Interviewer: The target is a DUF4326 domain-containing protein from Rhodobacterales, possibly just one domain of it: MSPKRIQMTRQKPWRHEHPDAVIVARPSKWGNPFKIGAARCSRRGGTYLEERVKDAETAVRFFRDMLSYQKRPYPSQEEIAAELRGRDLACWCPLDQPCHADVLLELANRDA

The starting binder is a nanobody, numbered sequentially along its chain: QVQLVESGGGLVQAGDSLRLSCAASGLDESTFAEGWFRQAPGREREFVASIFIGTGNTYGTDSVKGRFAISRDNAKNTMYLQMNSLKPEDTAVYYCAALGLTPTNEPEAYWGQGTQVTVSS

Folding the sequences together gives this model.
């Protein structure tokens, strides 16, 4: 079956049903750097972009835009394919909301 | 080392236009976006507009939509802010910023020195 996004919850033992899923939530290296809500500080020159990521759609759009240019330290396209192809991806995001895991699913399973 | 230099600020009348420039040097592979922020006396620094380098997608705060336009010349590593229909409340020090990822996958900003924009009524 096609790989899919899995929602993690504390109320249900999702891992028992999906033992092979890869966690893509923070603090994993697969996390989305763009958090919904206020960015409160940066260690090296003040807060990064004062504009708050207002919703899930914005967080995912920023993630996709970042990946179109940034080379590192986020995992490369080669690493995404090598490690995530064919794997279900687990994140906290509700399944009815946009999630950066959907971007990773797309990139990892793209035909060459 | 990342260095950002703003220019183009000045004193203008309400309704005038100005174009700010931000020349960047030392950007590395972790950089993915740039933006403009501003700070008026006694107020917190606020976001104005940003541009993602790879896609050219832009984002701007509501108070400047329709009046300010951000753009970037990727070959020159120079970002611009075209400011039209300026108002006295646009008076501030304008800072350019570059956004990159830290090794721990967190966004981090580098700031320029700022350029003063003063709009008189």
């Amino acid at each position: 079956m096609s790989p899919k996004r899995i929602q993690m919850t504390r109320q249900k033992p999702w891992r028992h049903e999906h033992p092979d899923a890869v966690i893509v939530a923070r603090p994993s290296k697969w996390g989305n750097p763009f958090k919904i809500g206020a960015a409160r500080c940066s260690r090296r020159g003040g807060t990064y972009l004062e504009e708050r990521v207002k919703d899930a759609e914005t967080a995912v759009r920023f993630f996709r835009d970042m990946l179109s240019y940034q080379k590192r330290p986020y995992p490369s396209q080669e690493e995404i394919a090598a490690e995530l192809r064919g794997r279900d991806l687990a994140c906290w995001c509700p399944l009815d909301q946009p999630c950066h895991a959907d971007v990773l699913l797309e990139l990892a399973n793209r035909d060459a | 080392q990342v260095q950002l230099v703003e220019s183009g600020g000045g004193l203008v009348q309400a309704g005038d236009s100005l174009r700010l420039s931000c020349a960047a040097s030392g950007l590395d592979e972790s950089t993915f976006a740039e933006g403009w922020f501003r700070q008026a006396p006694g107020r917190e620094r606020e976001f104005v507009a940003s541009i993602f380098i790879g896609t050219g997608n832009t984002y701007g705060t509501d108070s400047v939509k329709g009046r300010f336009a951000i753009s970037r010349d990727n070959a020159k590593n120079t970002m611009y802010l075209q400011m039209n229909s300026l108002k006295p409340e646009d008076t501030a020090v304008y800072y350019c910023a570059a956004l990159g990822l830290t090794p721990t996958n967190e966004p981090e900003a580098y700031w320029g020195q700022g350029t003063q924009v003063t709009v008189s009524s």

Designer: Every structure and effect on binding here is a computational prediction, not a measurement.

Interviewer: The first variant has S30D and E106Q. Binder S30 in CDR1 grazes target Q70, R72 and P73, and E106 in CDR3 forms a salt bridge with target R26. Does it enhance binding?

Designer: No, predicted binding falls sharply. D30 remains peripheral, and Q106 has no steady partner. Losing the charge pair is a plausible cause, though the swaps aren't separated.

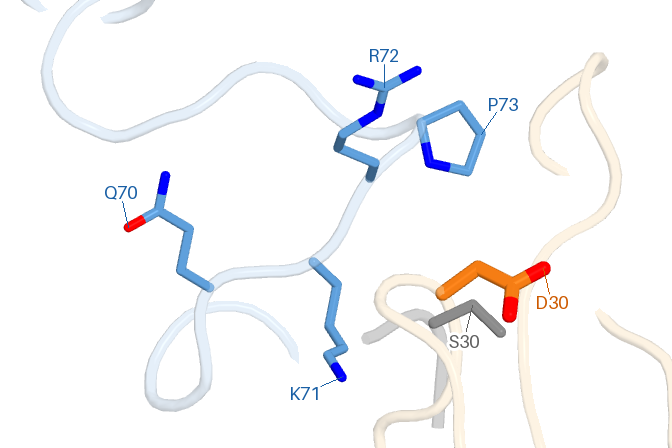
S30D beside target Q70, K71, R72 and P73, with the old side chain gray, the new one orange and target residues blue. In every panel, a dashed line is a polar contact in that particular model; only those that persist from model to model count as bonds in the text.

Interviewer: Rate P103W with A109I, both in CDR3. The proline brushes target P73, and the alanine brushes target S42, R44 and T47.

Designer: Very harmful, most likely. The variant has no reliable modelled placement, so I can't describe new contacts. Either larger side chain might crowd the loop.

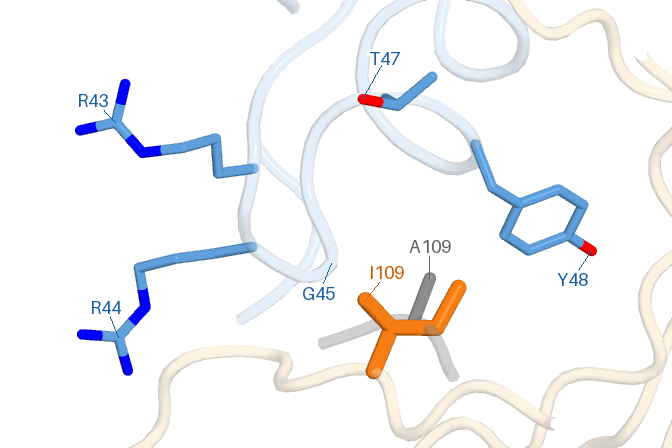
A109I near target R43, R44, G45, T47 and Y48.

Interviewer: In CDR1, T31 skims target Y69, and F32 rests on target F34 and M66. With T31S and F32M, does the binder become less sticky?

Designer: Yes, much less sticky in the prediction, with no convincing docking. Flexible methionine may be a poor substitute for a flat ring on that hydrophobic patch, but T31S could contribute.

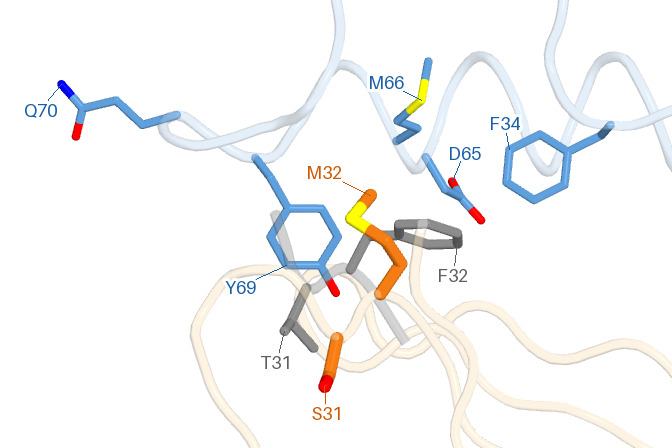
F32M and T31S with target F34, D65, M66, Y69 and Q70.

Interviewer: Any benefit from F32S with E108N? That changes the same ring, plus a CDR3 glutamate lying against target R44.

Designer: None, it's a large predicted liability, and the binding arrangement is uncertain. The variant gives up both a hydrophobic ring and an acid near an arginine, and either could matter.

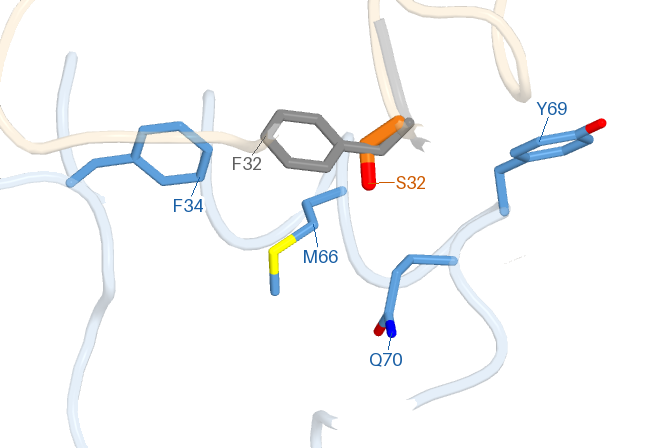
F32S, overlaid on the earlier design's pose, with target F34, M66, Y69 and Q70.

Interviewer: Do N105L and P107I in CDR3 enhance binding? N105 lightly contacts target R26, K29, P33 and Y74, while P107 sits on target P33.

Designer: Yes, predicted binding improves, and both swaps enter the running best. L105 lies against target G31 and Y74 and makes a backbone hydrogen bond to R26. I107 meets target F34, and binder L101 also reaches Y74. Better hydrophobic coverage of these aromatic residues probably helps, though neither swap can take sole credit.

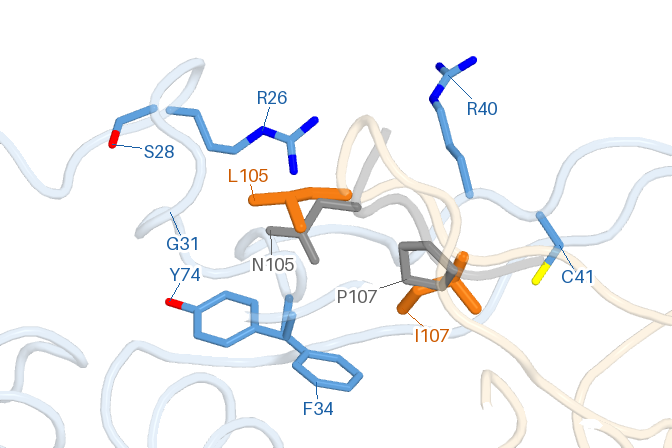
P107I and N105L among target R26, S28, G31, F34, R40, C41 and Y74.

Interviewer: Rate F32N, G54T and Y59V. F32 now contacts target F34, M66 and Q70. In CDR2, G54 grazes target S68 and Y69, while Y59 leans on target R61 and F62 and hydrogen-bonds to D65.

Designer: Very harmful, most likely, with no dependable placement. Removal of the F32 ring is again a suspect, but three swaps obscure the cause.

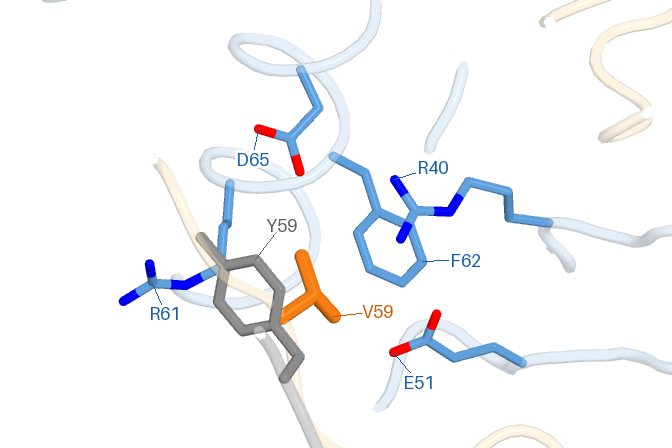
Y59V with target R40, E51, R61, F62 and D65.

Interviewer: A109 currently sits against target C41. With A109W alone, does the binder become less sticky?

Designer: Yes, predicted binding is far weaker. W109 finds target L49 and E51, but the binder shifts. Its E29 loses contact with target R72 and a backbone hydrogen bond to K71, and its L105 loses the bond to target R26. Tryptophan seems too bulky for the original arrangement.

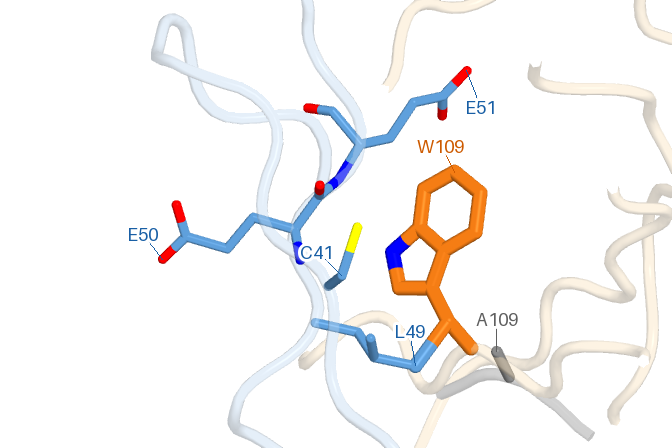
A109W with target C41, L49, E50 and E51.

Interviewer: Any benefit from E29D, T55D and I107T? E29 in CDR1 contacts target K71 and R72, bonding backbone to backbone with K71. T55 in CDR2 hydrogen-bonds to target D65, and I107 rests on target F34.

Designer: None, the predicted loss is large. D29 keeps only contact with K71, T107 hardly reaches F34, and binder L101 leaves target M66 and Y74. D55 gains hydrogen bonds to target S68 but puts negative charge beside D65. That repulsion and the thinner hydrophobic contact may both cost binding.

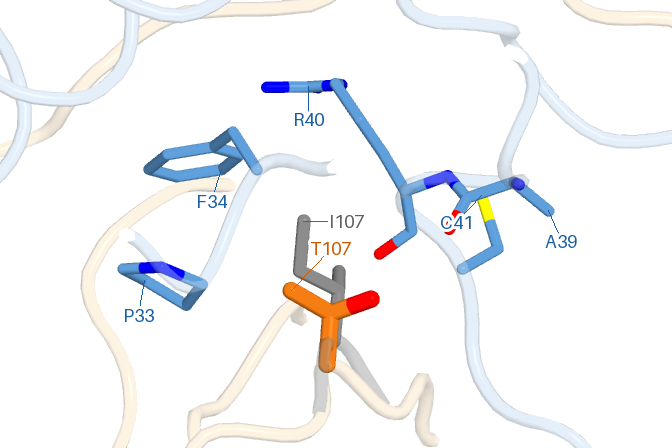
I107T near target P33, F34, A39, R40 and C41.

Interviewer: Do E29Q, F32Y and F52Y enhance binding? E29 lies against target K71 and R72, F32 against target F34, M66 and Q70, and F52 in CDR2 against target F62, D65 and M66.

Designer: No, predicted binding drops steeply, and no trustworthy complex emerges. Added hydroxyls may suit these largely hydrophobic sites poorly, although the lost charge at 29 could also matter.

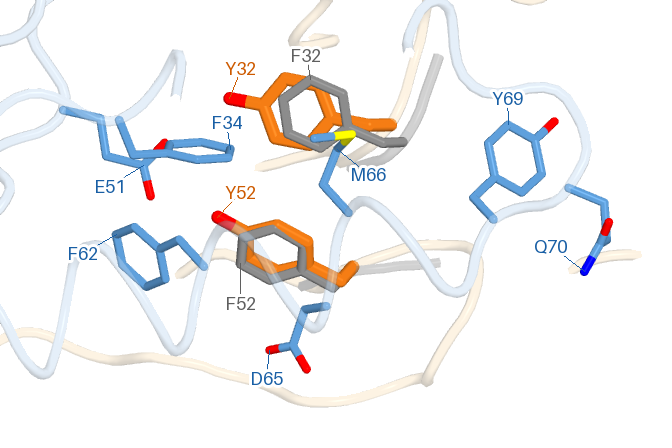
F52Y and F32Y with target F34, E51, F62, D65, M66, Y69 and Q70.

Interviewer: Rate E29D, T31I and A33R, all in CDR1. E29 has its K71 and R72 contacts, T31 brushes target Y69 and Q70, and A33 has no steady partner.

Designer: Beneficial, most likely, and all three join the running best. D29 rests on R72, and I31 only skims Y69. R33 forms salt bridges with target E50 and E51. Binder framework residues R45 and F47 gain backbone hydrogen bonds with target L49, which binder E46 also contacts. I suspect the arginine secures this acidic loop, but it isn't isolated.

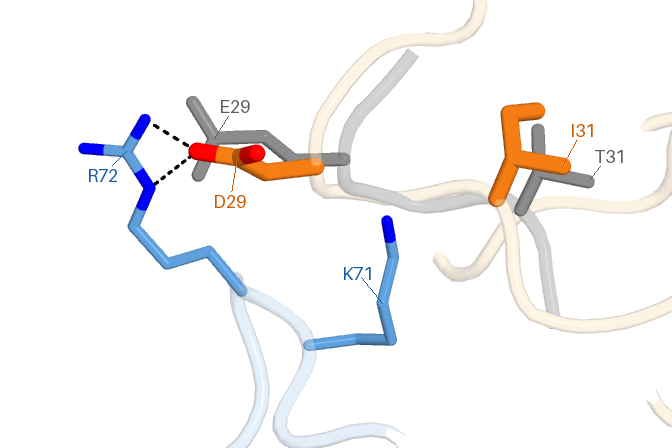
E29D and T31I, with target K71 and R72.

Interviewer: With Y59W, L101R and T104S, does the binder become less sticky? Y59 contacts target E51 and F62 and hydrogen-bonds to R61 and D65. In CDR3, L101 nestles among target P33, M66, P73 and Y74, and T104 grazes target R26.

Designer: Yes, far less sticky in the model. W59 keeps E51 and F62 but loses the hydrogen bonds, S104 has no stable contact, and the new framework contacts with target L49 vanish. R101 keeps leucine's neighbors and bonds to the P73 backbone, yet burying a charge among them may be costly.

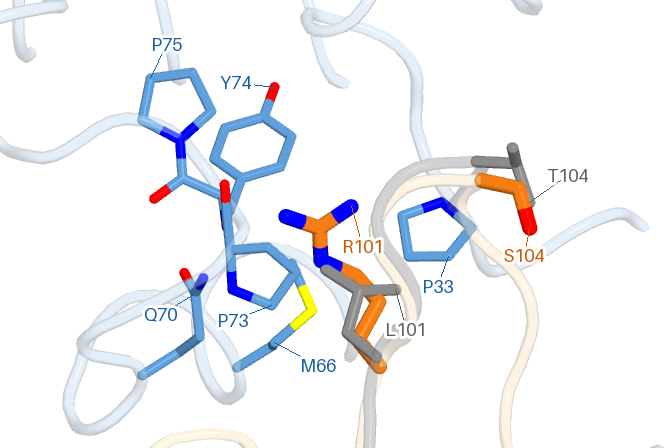
L101R and T104S, with target P33, M66, Q70, P73, Y74 and P75.

Interviewer: Any benefit from F52L with Y59N? F52 lies on target F62 and D65, and Y59 has the contacts just described.

Designer: None, it's a major predicted liability. L52 loses F62, and binder N57 stops resting against D65. N59 still contacts target E51 and F62, hydrogen-bonding to E51 instead of R61 and D65. The lost aromatic pairing at 52 may be responsible, but so may the change at 59.

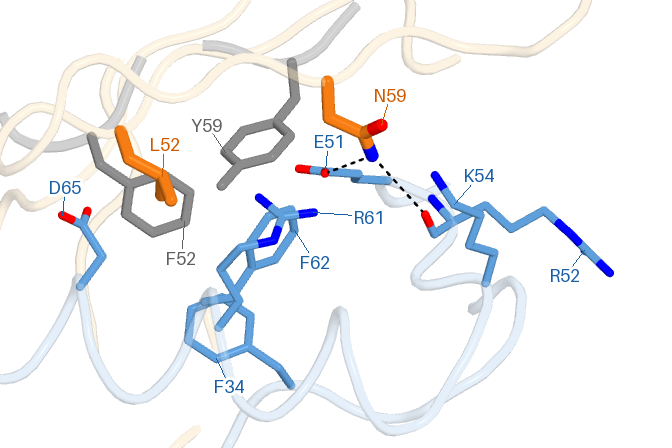
Y59N and F52L with target F34, E51, R52, K54, R61, F62 and D65.

Interviewer: Does Y59T alone enhance binding? It replaces that same tyrosine, with its hydrogen bonds to target R61 and D65.

Designer: Yes, predicted binding improves, and this becomes the running best. T59 hydrogen-bonds to target E51 and stays against E51 and F62, so tyrosine's bonds are dispensable. A compact polar residue may fit better here. N59 made the same contacts, which casts suspicion on F52L in that variant without proving it responsible.

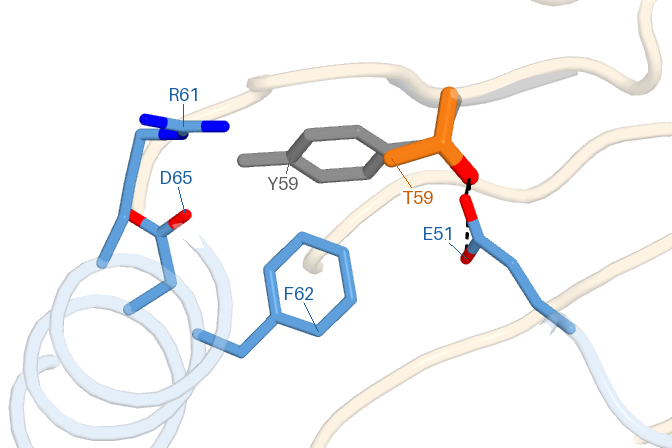
Y59T with target E51, R61, F62 and D65.

Interviewer: Rate I53V with L105T. I53 in CDR2 rests on target Y69. L105 lies against target G31 and Y74, with a backbone bond to R26.

Designer: Harmful, most likely. V53 keeps Y69. T105 contacts target K29, G31 and Y74 and bonds to the S28 backbone instead of R26. Other contacts appear, including a salt bridge from binder E106 to target R43, but binder D29 loses its bond to target K71 and its contact with R72, and F32 loses target Q70. The smaller side chains may let the loops settle less favorably.

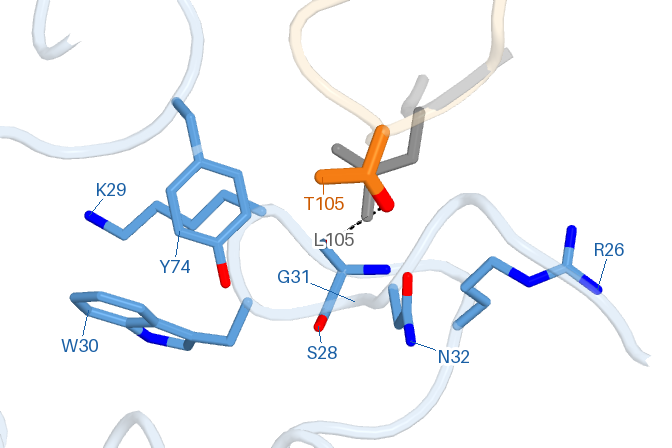
L105T with target R26, S28, K29, W30, G31, N32 and Y74.

Interviewer: With T104I, I107F and E108W, does the binder become less sticky? T104 grazes target R26, I107 now only brushes target P33 and Y48, and E108 forms salt bridges with target R43 and R44.

Designer: Yes, much less sticky by prediction, with no credible docking. Losing those charge pairs while adding bulk to CDR3 could explain it.

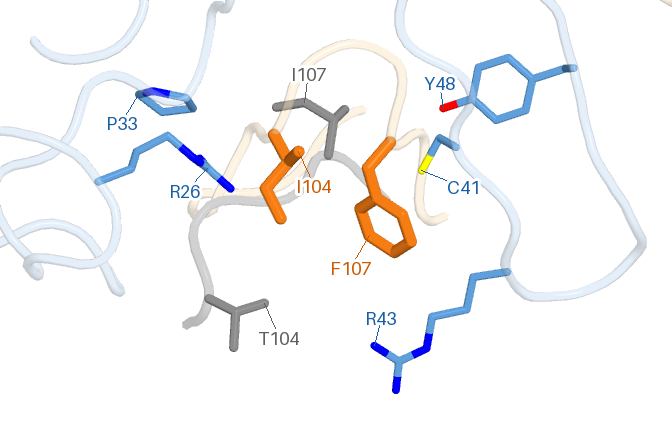
I107F and T104I, overlaid on the earlier design's pose, with target R26, P33, C41, R43 and Y48.

Interviewer: Any benefit from D29G, L105H and I107T? D29 contacts target K71 and R72, with a backbone bond to K71. L105 engages target R26, G31 and Y74, and I107 brushes target P33 and Y48.

Designer: None, it's a predicted liability. G29 hardly touches its neighbors. H105 contacts target K29, P33 and Y74 without the R26 bond, while T107 makes a backbone bond to target R43. Binder F32 trades target Q70 for P73, and L101 loses target M66 and Y74. That L101 loss also accompanied I107T earlier, hinting that isoleucine supports the loop.

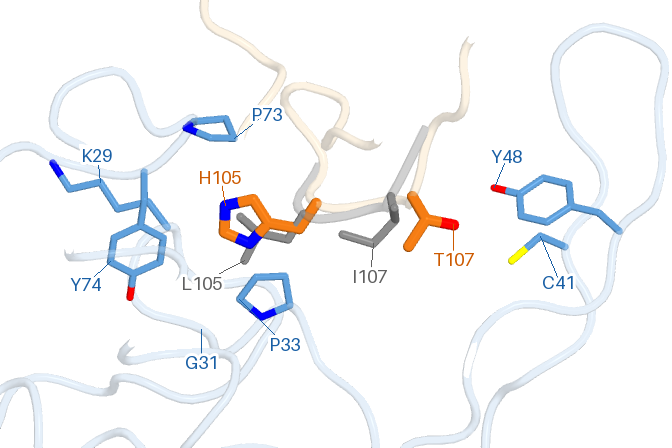
L105H and I107T with target K29, G31, P33, C41, Y48, P73 and Y74.

Interviewer: Which design comes out best overall?

Designer: The one carrying E29D, T31I, A33R, Y59T, N105L and P107I. Its interface is confidently modelled, and its predicted binding is far better than the start's: QVQLVESGGGLVQAGDSLRLSCAASGLDDSIFREGWFRQAPGREREFVASIFIGTGNTTGTDSVKGRFAISRDNAKNTMYLQMNSLKPEDTAVYYCAALGLTPTLEIEAYWGQGTQVTVSS

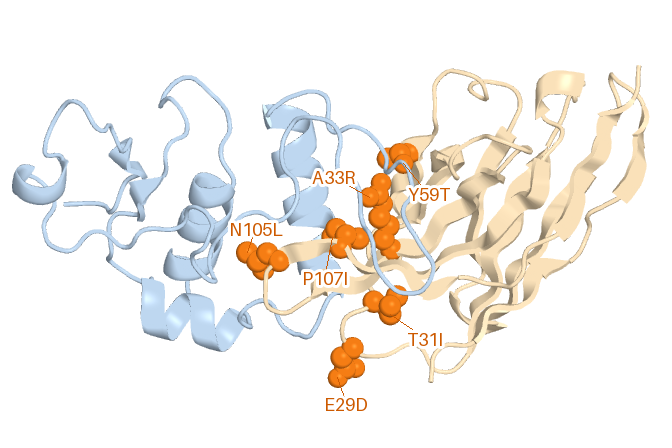
The final complex, with the target pale blue, the binder pale orange and side chains that differ from the start as orange spheres.

Interviewer: What does this target want from a binder?

Designer: The predictions favor a hydrophobic center: binder F32 on target F34 and M66, F52 on F62, I53 on Y69, and L101 and L105 around Y74, with isoleucine at 107.

Around that, they favor matched charges: binder D29 beside target K71 and R72, R33 against E51, E106 against R26, and E108 against R43 and R44. Neutral polar binder residues suit the target's acids, with T55 and N57 bonding to D65 and T59 to E51. The framework adds backbone bonds to target L49.

They disfavor bulk at binder position 109. Less certainly, since these swaps came in groups, they argue against replacing F32 or F52, removing the CDR3 acids, putting a charge at 101, or placing an acid beside target D65.